The starting design was a 124-residue nanobody with no reliably predicted position on its target, the cold shock-like protein CspD from Gammaproteobacteria. All structures and binding outcomes described here were computed, and none was measured.

Target sequence: MHSGSVKWFNNAKGYGFIVCEEFNEDLFIHYSAIKVEGYKTLKAGQAVTFQVEPGKRGLHAIDITPVTTSQSDSPQQEEKGEVAQQKQTA

Starting nanobody: QVQLVESGGGLVQAGGSLTLSCVASGRTSSISTMGWFRQAPGKEREFVAAIIFELDHTNYADSVKGRFTISRDDAKNTVYLQMNSLKPEETAVYYCAAKSGWGTYDRAEAYEYWGQGTQVTVSS

A model of the two together, with the target as the first chain:
Amino acid sequence: MHSGSVKWFNNAKGYGFIVCEEFNEDLFIHYSAIKVEGYKTLKAGQAVTFQVEPGKRGLHAIDITPVTTSQSDSPQQEEKGEVAQQKQTA
Amino acid sequence: QVQLVESGGGLVQAGGSLTLSCVASGRTSSISTMGWFRQAPGKEREFVAAIIFELDHTNYADSVKGRFTISRDDAKNTVYLQMNSLKPEETAVYYCAAKSGWGTYDRAEAYEYWGQGTQVTVSS
């Protein structure tokens, strides 16, 4: 289990990178590795936890889970209301 | 097994423009990232720009954003650096570099192949 932050994520293309001080390289994100239900997006600066696996083009982050700290709270998801239902079902 | 050859350097007045080219040859199919670095006398090599081929992603050092553009012509195995509004402090040897990985595109120690460099001199 590792902790890091999103360097950037291209929501339209579904990929980006994580910066983590434990590694000497940025770690690749593919949207399919994001461990949330529904639409899989990330924001630059978003704190995440993840596992690491080797890939052809370097390290990949997998099992990526956004960290819901005060810095990572996004009002857009809470603004829709259905996100509150998600918290109730957890 | 990969050779990189830079060209396009020279003398230019401050405020001027140059386009650098880097032609890759050899076993280039494994290369996924190319970048430009520069080294002024007495300084360490510093990151200028990089392009990640499969992602079509470009990144720039803060000092050159908005003035420099990296681009690629994959039909010619060539990467370009368009440098506009050049400043005298940008006088340096500019190096093309290449590697097979996507991460760490902004760190010189991660690059596997290097060109010989091309001198850019910006006069005031």

Residues are numbered sequentially along each chain, not by an antibody scheme.

## Trial 1: G103K

The mutation evaluated was G103K in CDR3, and the result was predicted to bind more loosely than the starting design. Neither version settled into a credible pose, so contacts could not explain the difference. The starting design remained the current lead.

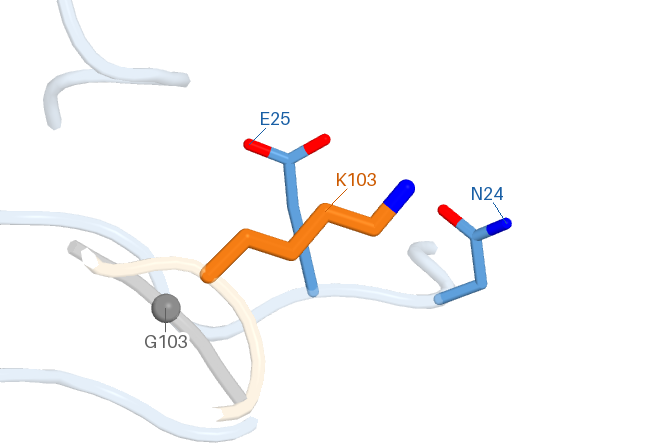
G103K near target N24 and E25, with the old binder laid onto the new pose (old side chain gray, new one orange, target residues blue). These views use one predicted model apiece and draw its polar contacts as dashes; the text counts only contacts that most of the models share.

## Trial 2: S30R

S30R in CDR1 probably left predicted binding about as tight as before. Placement remained uncertain with either serine or arginine, and the mutation was not kept.

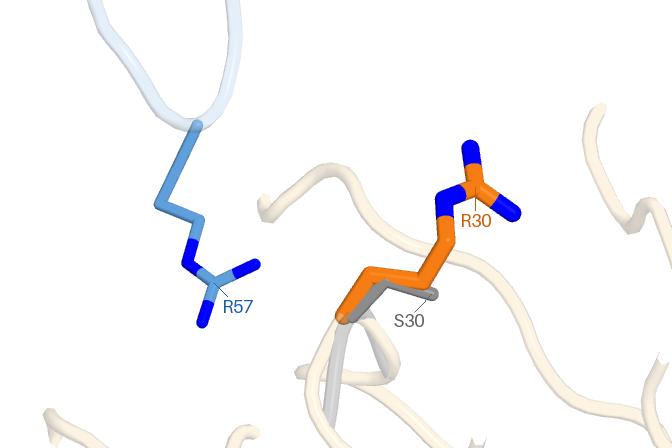
S30R near target R57, with the old binder laid onto the new pose.

## Trial 3: S100Q/T104S

Modelling suggested that S100Q/T104S in CDR3 enhanced recognition of the target. A defined pose emerged, with the Q100 backbone hydrogen-bonded to target R57. S104 hydrogen-bonded to target D26, using the backbones of both residues. Neither mutation was tested alone, so they shared the credit and entered the current lead together.

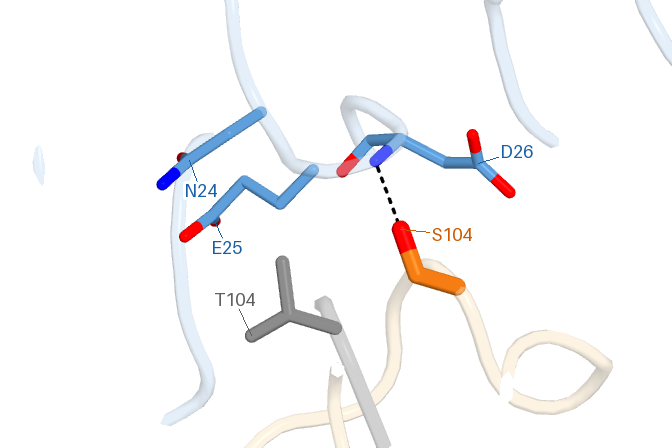
T104S with target N24, E25 and D26.

## Trial 4: E54Y/G103K

The pair E54Y/G103K was evaluated, and it gave a far looser predicted binder than the current lead. E54 in CDR2 had formed a salt bridge with target R57, while G103 had grazed target F17, D26 and R57. The variant had no dependable pose and was discarded. Loss of the acid, added bulk at 103, or both could have been responsible.

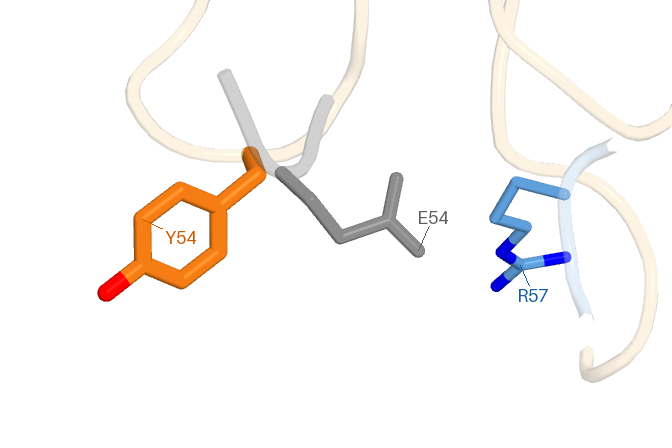
E54Y near target R57, with the variant laid onto the earlier design's pose.

## Trial 5: G101H

G101H in CDR3 probably tightened binding, according to the prediction. Glycine had only brushed target R57, whereas histidine hydrogen-bonded to target E25 and packed against E25, R57 and G58. A ring offering both polarity and surface area appeared to suit these loops, even though binder R107 lost its salt bridge with target D26. H101 was carried forward.

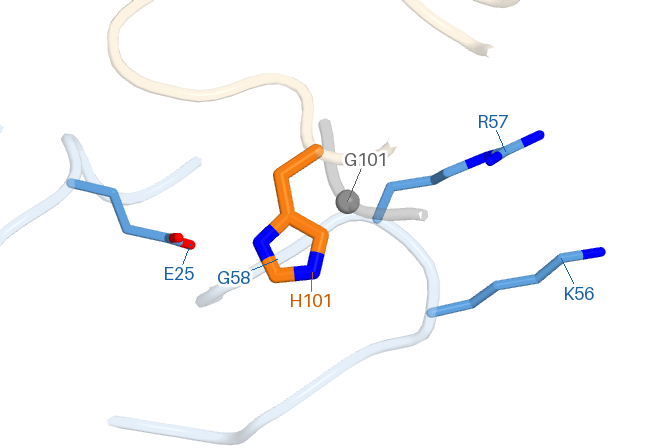
G101H with target E25, K56, R57 and G58.

## Trial 6: H57M

The model suggested that H57M in CDR2 improved recognition. Histidine had rested against target W8, and methionine kept that contact while also reaching Y15. Its flexible, nonpolar side chain plausibly fitted these aromatic rings better. M57 joined the current lead.

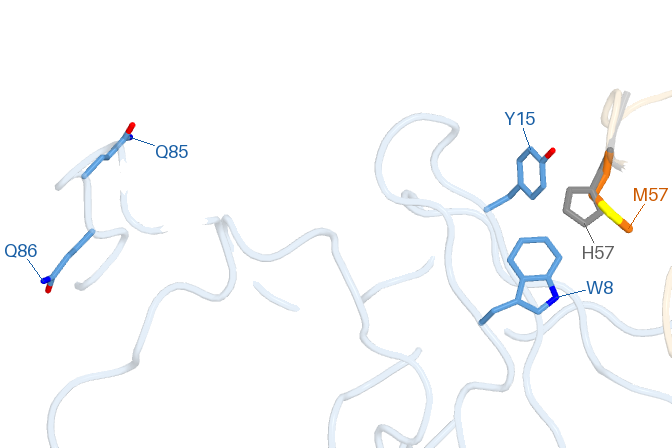
H57M with target W8, Y15, Q85 and Q86.

## Trial 7: H101G/Y105F

Evaluation of H101G/Y105F in CDR3 yielded a binder predicted to hold the target far more loosely. Position 101 kept only a glancing contact with target R57. Lacking the tyrosine hydroxyl, F105 still packed against target F17 but lost the hydrogen bond and packing with W8.

Hydrogen bonds from binder L55 to target Y15 and from binder Q100 to target K56 also disappeared. A new salt bridge between binder D56 and target K13 did not compensate, and the pair was dropped.

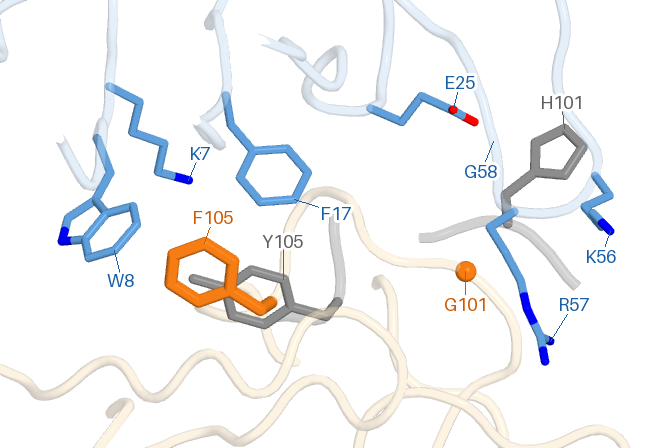
H101G/Y105F with target residues including W8, F17, E25 and R57.

## Trial 8: G103Y

G103Y probably left the nanobody binding far less tightly, as modelled. Glycine had lain lightly against target F17 and D26, and with tyrosine no convincing pose remained. The loop may have lacked room for a ring or needed glycine's backbone freedom. G103 was retained.

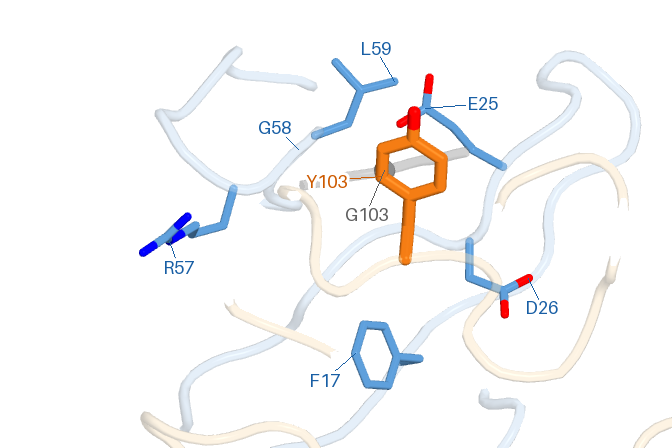
G103Y with target F17, E25, D26, R57, G58 and L59.

## Trial 9: S32D

The prediction indicated that S32D in CDR1 enhanced recognition. Aspartate preserved serine's packing against target R57 and added a salt bridge, so the arginine now paired with both D32 and E54 of the binder. This charge complementarity likely outweighed the loss of packing between binder I52 and target F17. D32 was carried forward.

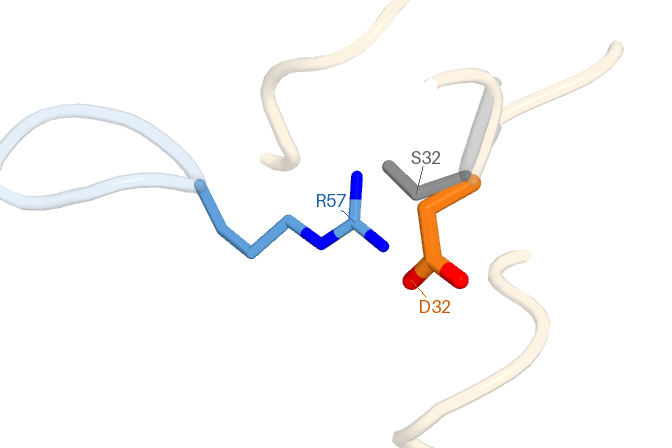
S32D beside target R57, with the old binder laid onto the new pose.

## Trial 10: H101Q/G103N

The pair under evaluation was H101Q/G103N, and the result was a far looser predicted binder. Q101 packed against target R57 and hydrogen-bonded to the G58 backbone, but lost histidine's contacts with E25. N103 packed against target F17, D26 and G58, and hydrogen-bonded to E25 and the backbones of D26 and L59.

The nanobody shifted, restoring its R107 salt bridge with target D26 and breaking its Q100 hydrogen bond to target K56. New contacts thus did not guarantee a better design, and neither mutation was kept.

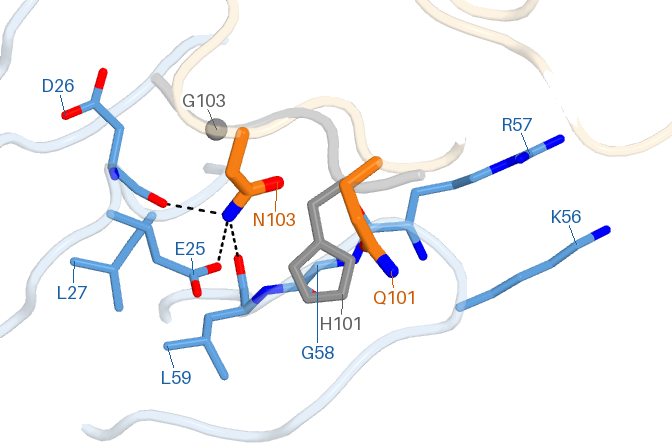
H101Q/G103N with target residues including E25, D26, R57, G58 and L59.

## Trial 11: H101G

On its own, H101G probably left computed binding far weaker. It removed the ring that had engaged target E25, R57 and G58, and the pose became uncertain. This isolated reversion supported the importance of H101, which stayed in the current lead.

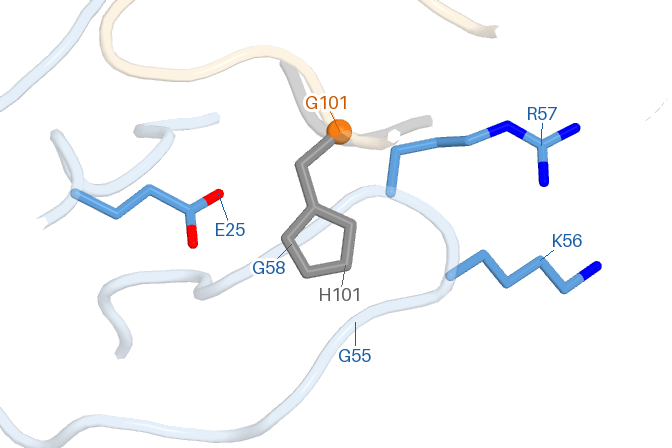
H101G with target E25, G55, K56, R57 and G58.

## Trial 12: D56E

Modelling suggested that D56E in CDR2 had little effect on recognition. Both acids only skimmed target K13 and Y15, so the extra methylene apparently found nothing to engage. The current lead kept D56.

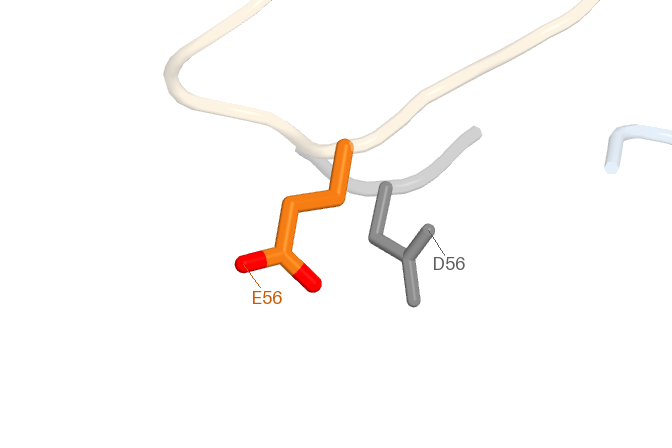
D56E, with no target residue close enough to be drawn.

## Trial 13: D106Y

D106Y in CDR3 was evaluated, and the variant was expected to bind far more loosely. Aspartate had formed a salt bridge with target K7 while sitting near the like-charged target D26. With tyrosine, the nanobody could not be placed reliably. The salt bridge may have mattered more than the repulsion, or the ring may not have fitted. D106 was retained.

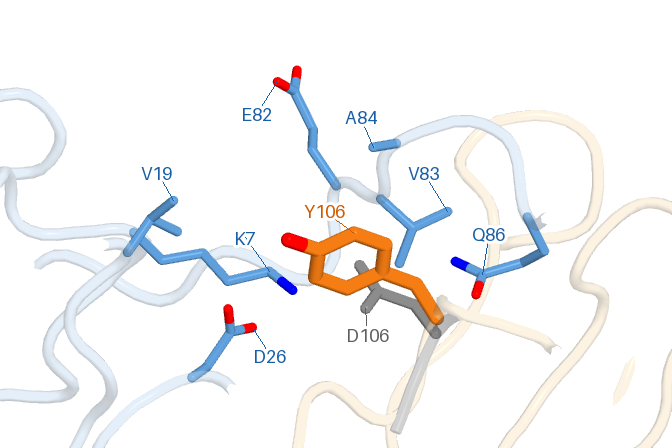
D106Y with target residues including K7, V19 and D26, with the variant laid onto the earlier design's pose.

## Trial 14: Y111W

Y111W in CDR3 probably left predicted binding far less tight, and it was discarded. Y111 had made no persistent target contact, yet the defined pose was lost. The contacts did not explain this, although the tyrosine may have supported the loop's shape.

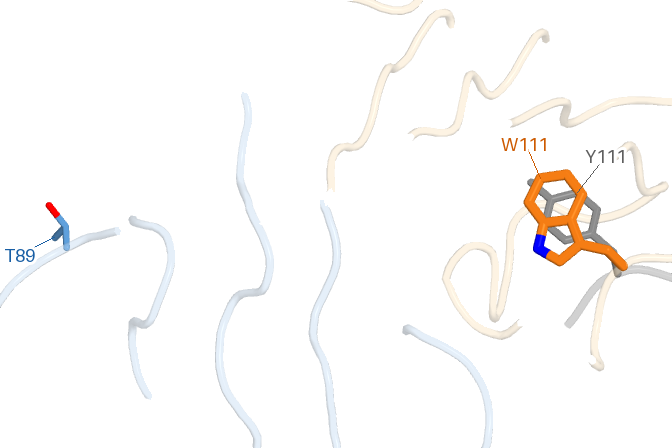
Y111W with target T89.

## Trial 15: E54G/Y105Q

The model suggested that E54G/Y105Q greatly hindered recognition. Glycine gave up the salt bridge with target R57. Q105 only grazed target W8 and F17, whereas tyrosine had packed against both and hydrogen-bonded to W8. The pose moved, bringing binder I52 against target F17 and giving the binder's D56 backbone a hydrogen bond to target K13. Either mutation could have driven the decline, and neither was kept.

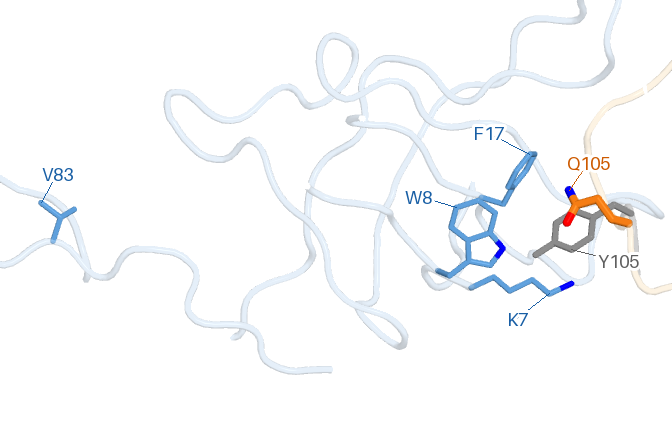
Y105Q with target K7, W8, F17 and V83.

## Trial 16: L55M/G103D

When L55M/G103D was evaluated, the resulting binder was predicted to be far looser. L55 in CDR2 had packed against target Y15 and F28, with its backbone hydrogen-bonded to Y15. G103 had lightly contacted target F17, E25 and D26. The variant lacked a trustworthy pose and was dropped. Aspartate may have been repelled by the target's acids, but its effect could not be separated from that of L55M.

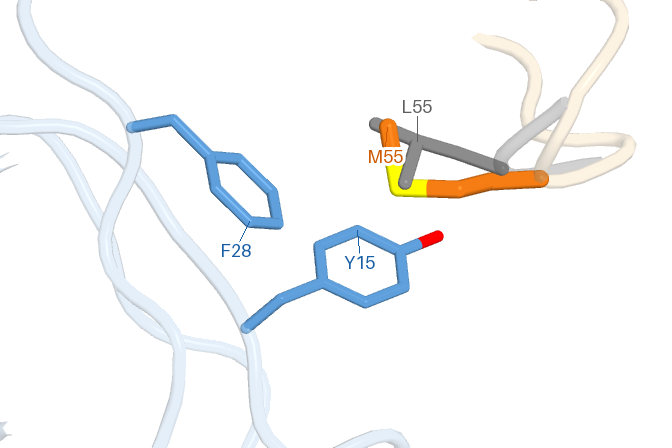
L55M near target Y15 and F28, with the variant laid onto the earlier design's pose.

## Final design and target preferences

The best design came from trial 9 and carried S32D/H57M/S100Q/G101H/T104S. It was predicted to bind far better than the starting nanobody, through a confidently modelled interface.

Final sequence: QVQLVESGGGLVQAGGSLTLSCVASGRTSSIDTMGWFRQAPGKEREFVAAIIFELDMTNYADSVKGRFTISRDDAKNTVYLQMNSLKPEETAVYYCAAKQHWGSYDRAEAYEYWGQGTQVTVSS

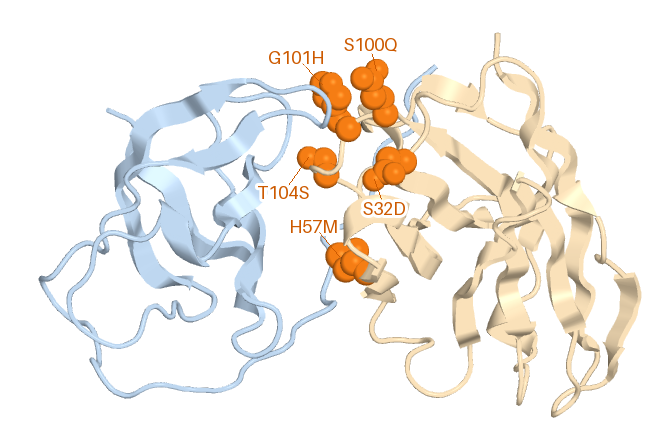
The final complex, with the target pale blue, the binder pale orange and side chains that differ from the start as orange spheres.

The predictions favored a binder that surrounded target R57. Acids at binder positions 32 and 54 supplied salt bridges, while the backbones of S30, Q100 and W102 hydrogen-bonded to it. Polar Q100 also reached the backbone of target K56.

The target's aromatic strand residues favored nonpolar or aromatic partners. Binder L55 covered target Y15 and F28, M57 covered W8 and Y15, and W102 covered F17 and F28. Binder Y105 lay against target W8 and F17 and hydrogen-bonded to W8. The remaining charged sites suited polar side chains: histidine at 101 for target E25, serine at 104 for target D26, and aspartate at 106 for target K7.

The predictions argued against replacing binder G103, since every variant that did so fared worse, whether the change came alone or in a pair. They also disfavored removing H101, placing tyrosine at 106 and enlarging Y111 to tryptophan. Keeping E54 and Y105 appeared preferable too, although that evidence came only from paired mutations.